The target is a carrier domain-containing protein from Paenibacillaceae, possibly a single domain of it.

Target sequence: MKPIMETVKETLSAYLSIKPEEIGDEDRLYESLGIDSAAIVSLLLELEQACGVAFDLEELTPEHLASVRSLSLTIQALKDDE

Starting antibody Fv: VH: QVQLQESGPGLVKPSETLSLTCTVSGFTSETYNVHWVRQAPGKGLEWLGVIYFGDLTGYNTPFTSRLTISVDTSKNQFSLKLSSVTAADTAVYYCARGESGSLLHWGQGTLVTVSS VL: EIVLTQSPDFQSVTPKEKVTITCRASQSISSHLHWYQQKPDQSPKLLIKHASTLESGIPSRFSGSGSGTDFTLTINSLEAEDAATYYCQQRLLLLYTFGQGTKLEIK

None of these binders has been made or tested; all structures and binding effects are predictions.

The first design is H:Y52R/H:T57S (H: and L: mark the heavy and light chains, target residues have no prefix, and each chain is numbered sequentially). H:Y52 lies against L73 and Q76 and hydrogen-bonds to D80, while H:T57 hydrogen-bonds to R69 through both backbone and side chain. The pair is predicted to destabilize the complex greatly. No reliable binding mode emerges, so neither substitution can be singled out, and the starting design stays.

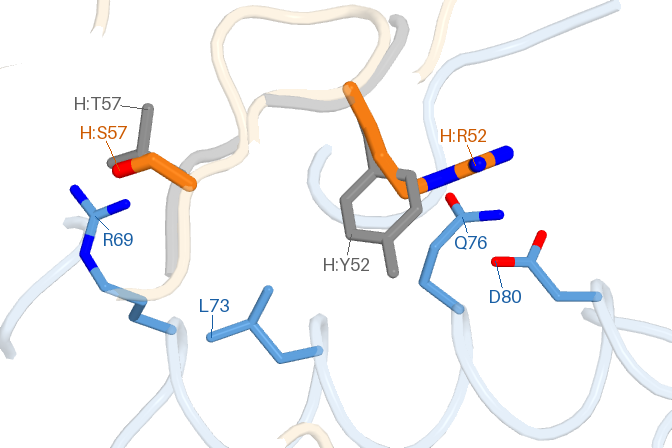
H:Y52R/H:T57S is overlaid on the starting pose near R69, L73, Q76 and D80, with old side chains gray, new ones orange and target residues blue. These views use one predicted model apiece and draw its polar contacts as dashes; the text goes by what most predictions agree on, which may be fewer bonds.

In H:T31V/H:G54I/H:L56E, the original threonine grazes M1, the glycine grazes P3, and the leucine rests on S72, L73 and Q76. This design underperforms badly in silico and has no dependable pose. Placing a carboxylate against the nonpolar L73 may contribute.

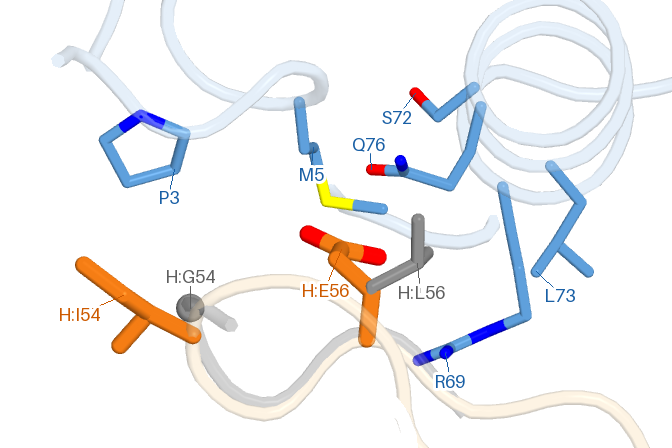
H:L56E and H:G54I are overlaid on the starting pose near P3, S72, L73 and Q76.

H:Y52A/H:T57K replaces the ring over L73 and Q76 and the threonine bonded to R69. The result is a predicted loss. The pose is uncertain, but alanine would cover less surface, and lysine would bring a positive charge toward R69.

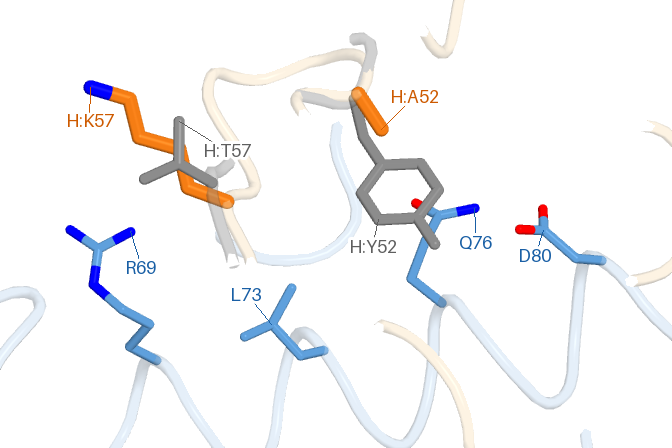
H:Y52A/H:T57K is overlaid on the starting pose beside R69, L73, Q76 and D80.

H:F53Y/H:G98R/L:L95T changes a phenylalanine lying on P3 and two residues without lasting target contact. The modelled interaction gets much stronger, and all three substitutions are carried forward. H:Y53 stays on P3 and hydrogen-bonds to the M1 backbone, H:R98 forms a salt bridge with D81, and L:T95 remains unengaged.

Elsewhere, L:S30 and L:H32 gain hydrogen bonds to E59 and L:L94 reaches E63, while the hydrogen bonds from H:Y52 and H:S100 to D80 and from L:R91 to A77 are lost. Arginine plausibly suits the acidic end of the target's helix, although the credit cannot be divided among the substitutions.

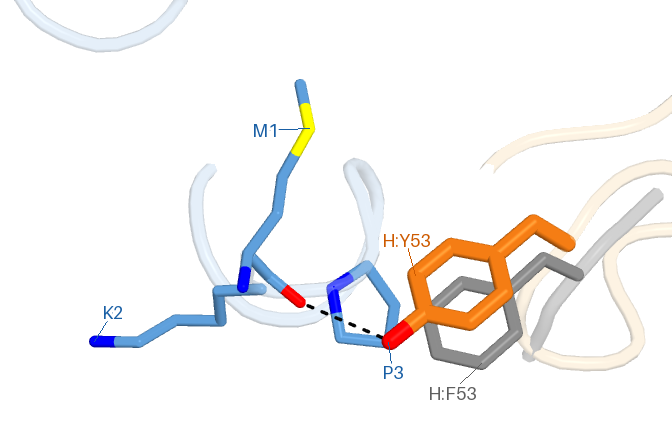
H:F53Y is shown with M1, K2 and P3.

H:Y52D/L:L94I alters the tyrosine on L73 and Q76 and a leucine touching E63, H64, S70 and L73. Relative to the best design so far, it is expected to hurt. H:D52 hardly reaches the tyrosine's partners, L:I94 loses E63, and H:R98 trades its salt bridge for contact with D80. New contacts between H:E30 and M1 apparently do not compensate.

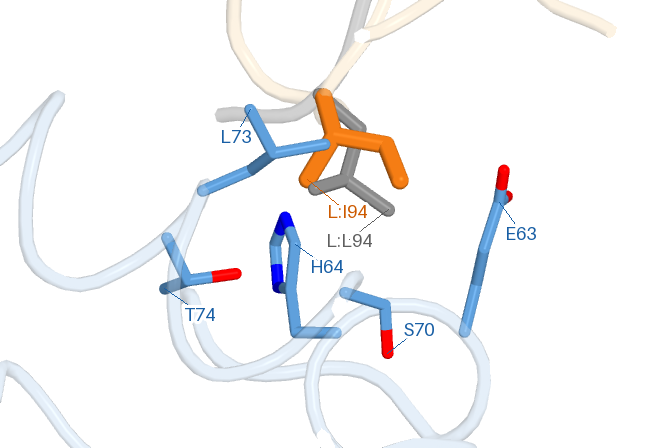
L:L94I is shown among E63, H64, S70 and L73.

H:N33H/H:Y52E/L:L94F changes the same two packing residues, along with an asparagine hydrogen-bonded to D80. Predicted binding is about the same, and the design is not kept. H:H33 leaves the target, H:E52 touches Q76 but sits near the like charge of D80, and the H:R98 salt bridge disappears. L:F94 covers H64, S70, L73 and T74, which might offset these losses, but the contacts do not readily explain the tie.

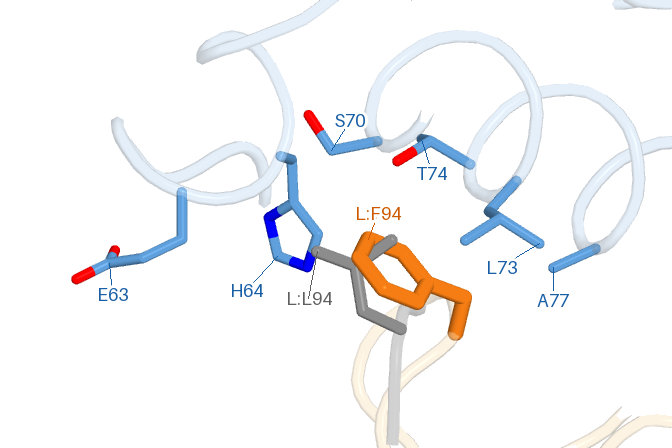
L:L94F is shown with H64, S70, L73 and T74.

H:Y53V removes the ring on P3 and its hydrogen bond to the M1 backbone. The modelled interaction is essentially unchanged, and tyrosine stays. Valine only brushes P3, while H:E30 settles against M1, suggesting that this edge of the interface does not depend on the tyrosine.

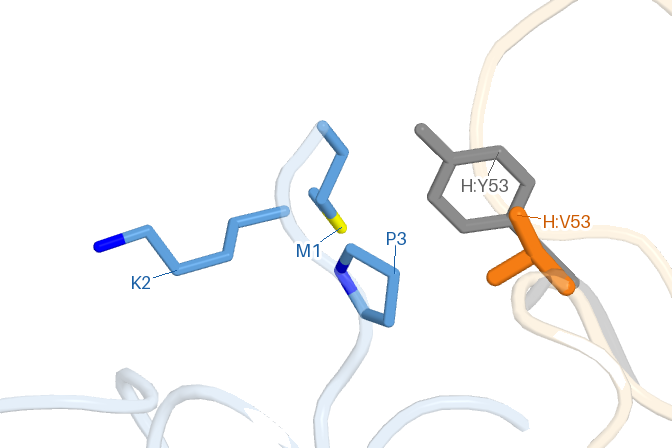
H:Y53V is shown beside M1, K2 and P3.

H:Y52V/H:G58A/L:H32W replaces the tyrosine on L73 and Q76, a glycine just touching L73, and the histidine bonded to E59. A large predicted loss follows, with no well-defined complex. Reduced packing at H:52 or the bulk of tryptophan near E59 could be responsible.

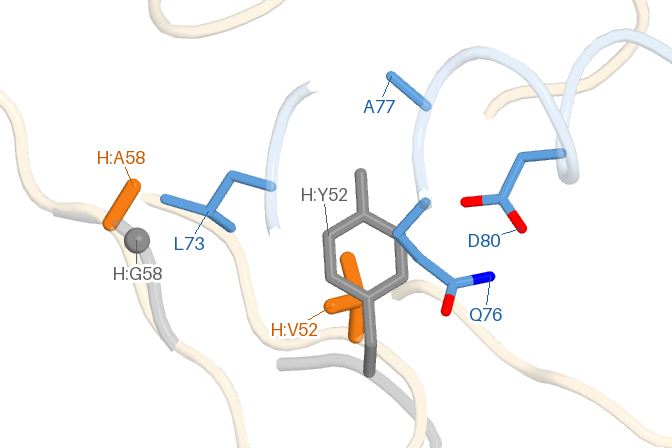
H:Y52V and H:G58A are shown near L73, Q76, A77 and D80.

In H:L56I/L:L93V, the heavy-chain leucine initially contacts S72 and L73, and the light-chain leucine skims H64. These substitutions are predicted to destabilize the complex severely. Both preserve nonpolar character while moving the branch closer to the backbone, but without a trustworthy pose the size of the effect is unexplained.

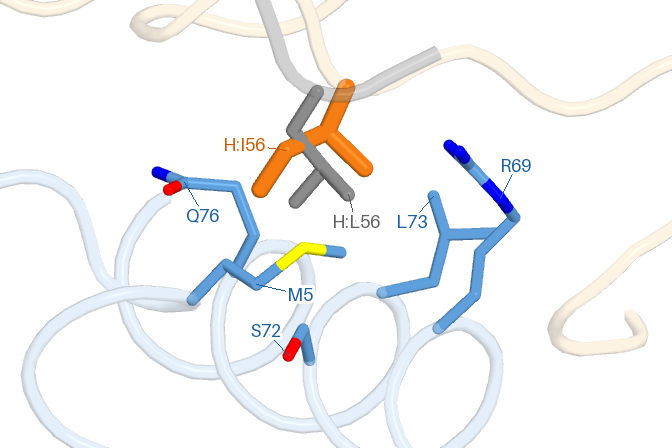
H:L56I is shown with S72, L73 and Q76.

H:Y52W/H:T57D/L:L93N changes the ring on L73 and Q76, the threonine bonded to R69, and the leucine at the edge of H64. The modelled interaction gets far weaker, and the binder cannot be placed reliably. Aspartate could in principle pair with R69 and tryptophan could cover more surface, so local shape may matter more than these general properties.

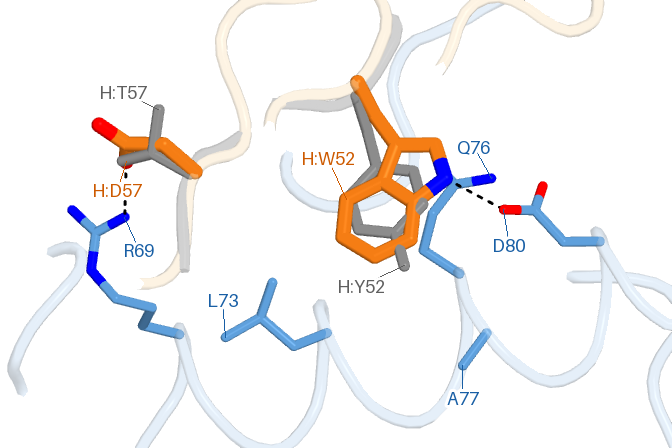
H:Y52W and H:T57D are shown near R69, L73, Q76 and D80.

H:L56T/L:L93Y returns to the leucine on S72 and L73 and the leucine skimming H64. It performs on a par with the best design so far in silico and is set aside. H:T56 keeps L73, and L:Y93 reaches T61, perhaps balancing the lost S72 contact. Since threonine also branches near the backbone, such branching at H:56 cannot alone explain the result with isoleucine.

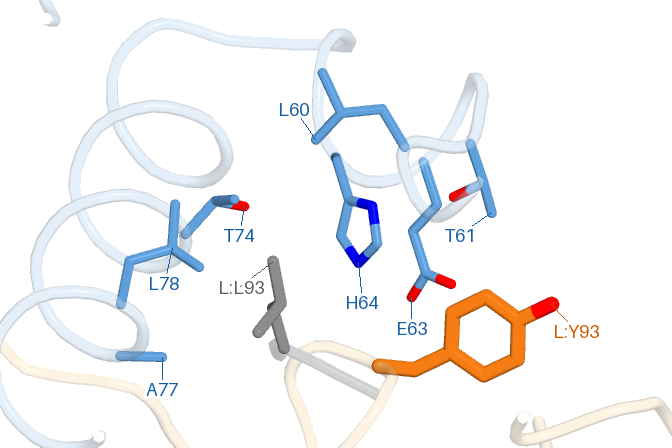
L:L93Y is shown with T61, E63 and H64.

H:G101H/L:L93G replaces a glycine in faint contact with D80 and D81 and the leucine beside H64. The pair is predicted to stabilize the complex and is carried forward. H:H101 lies against D81 and hydrogen-bonds to its side chain and backbone, although H:S100 loses a backbone bond to D80. L:G93 still only skims H64. The histidine's polar contacts are the likelier source of the gain, but glycine may also let its loop adjust.

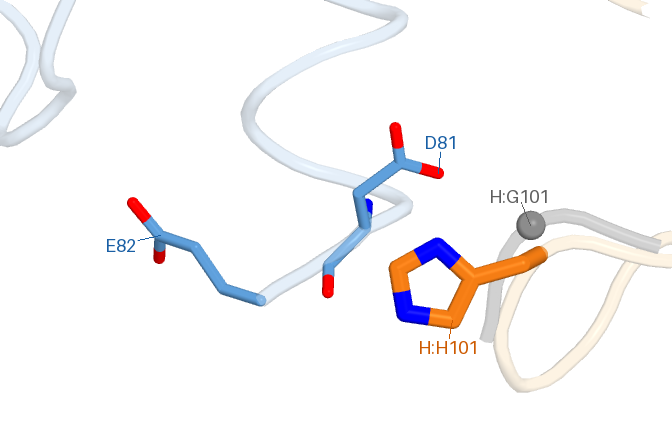
H:G101H is shown beside D81 and E82.

H:Y53F/L:L94F removes the hydroxyl bonded to M1 and enlarges the leucine now touching E63, H64 and S70. This design underperforms in silico. H:F53 rests on M1 and P3, L:F94 contacts S70 and L73, and L:L92 loses its backbone hydrogen bond to H64. Because H:Y53V was tolerated, disruption around H64 is a plausible cause, though L:L94F also appeared in a neutral design and may depend on context.

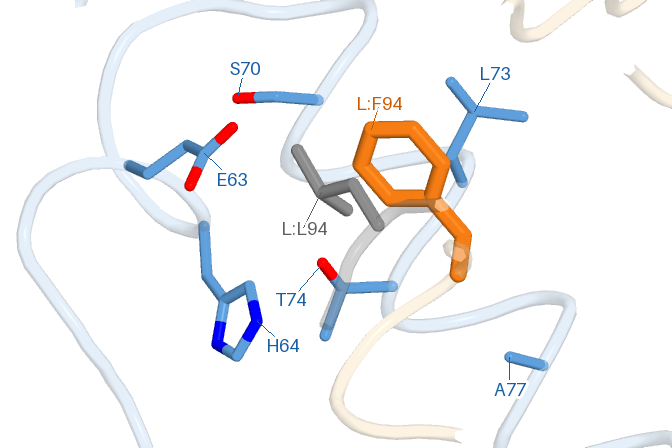
L:L94F is shown among E63, H64, S70 and L73.

L:R91S removes an arginine that forms a salt bridge with D81. The substitution is expected to help and is retained. Serine makes no persistent target contact, but H:N33 hydrogen-bonds to D80 and H:E30 engages M1, while H:H101 loses a bond to the D81 backbone. With H:R98 and H:H101 already at D81, the smaller residue may relieve crowding.

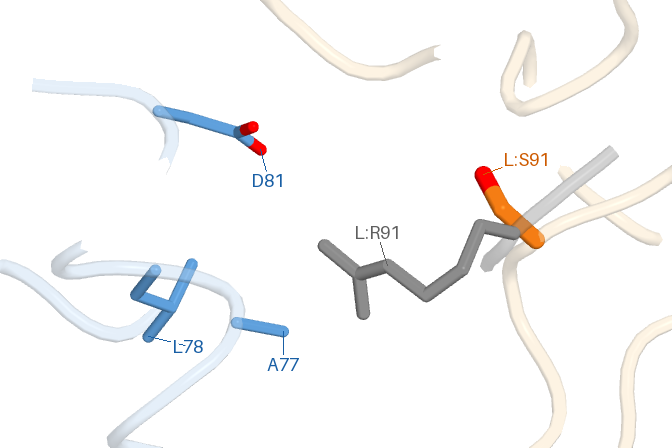
L:R91S is shown near A77, L78 and D81.

H:N33K/H:Y52A/H:T57K replaces the asparagine bonded to D80, the ring spanning L73, Q76 and D80, and the threonine bonded to R69. The predicted loss is large, and no credible pose remains. H:Y52A/H:T57K was unfavorable earlier, and a lysine near D80 evidently does not rescue it.

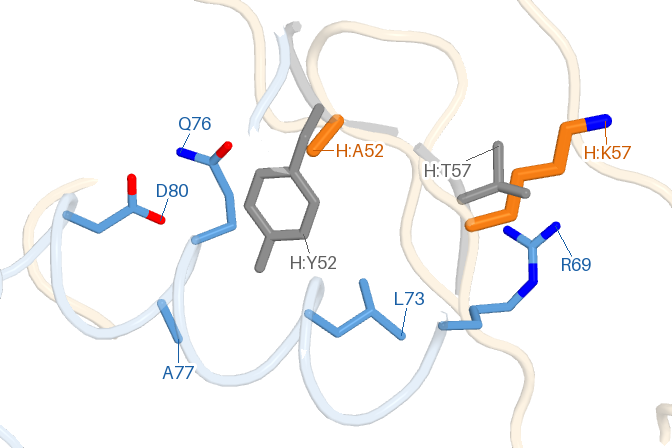
H:Y52A and H:T57K are shown with R69, L73, Q76 and D80.

H:N33H/H:R98I changes the hydrogen-bond partner of D80 and the salt-bridge partner of D81. The modelled interaction gets much weaker. H:H33 scarcely reaches D80, H:I98 leans on it without complementing its charge, and H:E30 leaves M1. H:H101 gains a bond to the A77 backbone. Isoleucine probably suits this acidic patch poorly, since an earlier design carried H:N33H and lost the salt bridge without a net penalty.

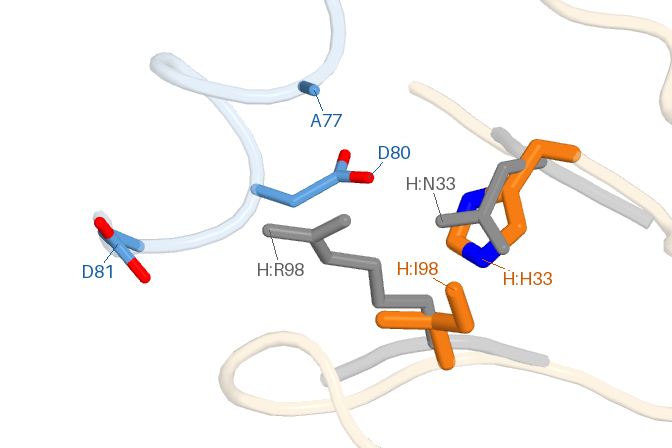
H:N33H/H:R98I is shown beside A77, D80 and D81.

H:E30S/H:N33P/H:V34D alters the glutamate engaging M1, the asparagine bonded to D80, and a valine with no steady partner on the target. It is expected to hurt considerably. H:S30 loses M1, H:P33 touches D80 but cannot donate a hydrogen bond, and H:D34 makes no lasting contact. Proline and a charge at a normally buried position may also distort the loop.

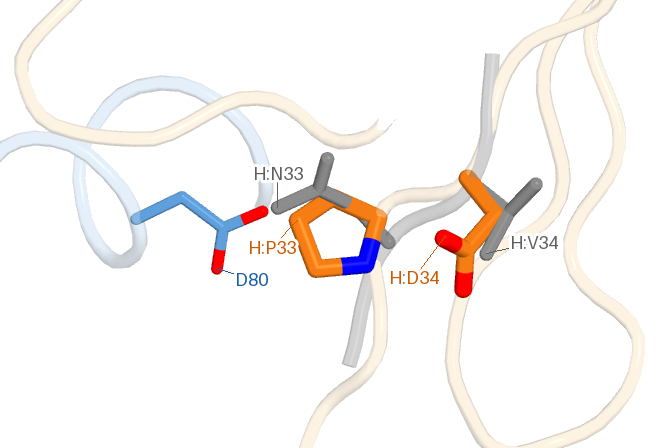
H:N33P and H:V34D are shown with D80.

The best design overall carries H:F53Y/H:G98R/H:G101H/L:R91S/L:L93G/L:L95T. It far outperforms the start in silico, and its interface is predicted with confidence.

Final sequence: VH: QVQLQESGPGLVKPSETLSLTCTVSGFTSETYNVHWVRQAPGKGLEWLGVIYYGDLTGYNTPFTSRLTISVDTSKNQFSLKLSSVTAADTAVYYCARRESHSLLHWGQGTLVTVSS VL: EIVLTQSPDFQSVTPKEKVTITCRASQSISSHLHWYQQKPDQSPKLLIKHASTLESGIPSRFSGSGSGTDFTLTINSLEAEDAATYYCQQSLGLTYTFGQGTKLEIK

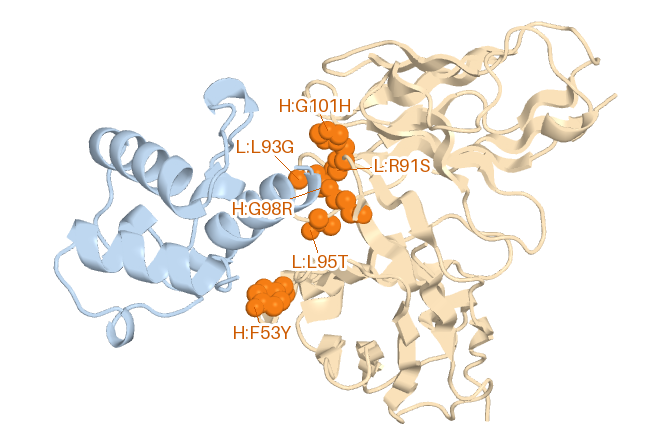
The final complex is shown with the target pale blue, the binder pale orange and side chains that differ from the start as orange spheres.

The predictions favor a binder that meets D80 and D81 with hydrogen-bond donors and well-placed positive charge: asparagine at H:33, arginine at H:98 and histidine at H:101, with serine preferred over another arginine at L:91. Along the helix from R69 to Q76, they favor tyrosine at H:52 and leucine at H:56 for packing around L73, and threonine at H:57 for hydrogen bonding to R69. On the light chain, the polar L:S30 and L:H32 serve E59, while L:L92 and L:L94 cover the surface around H64. H:53 accepts a smaller residue, and L:93 can be as small as glycine or as large as tyrosine.

The predictions disfavor replacing H:Y52 and H:T57 together, adding charge at H:56, putting a nonpolar residue at H:98, and introducing proline and aspartate at H:33 and H:34. Most of these preferences come from combined substitutions, so they describe groups of residues more securely than any single position.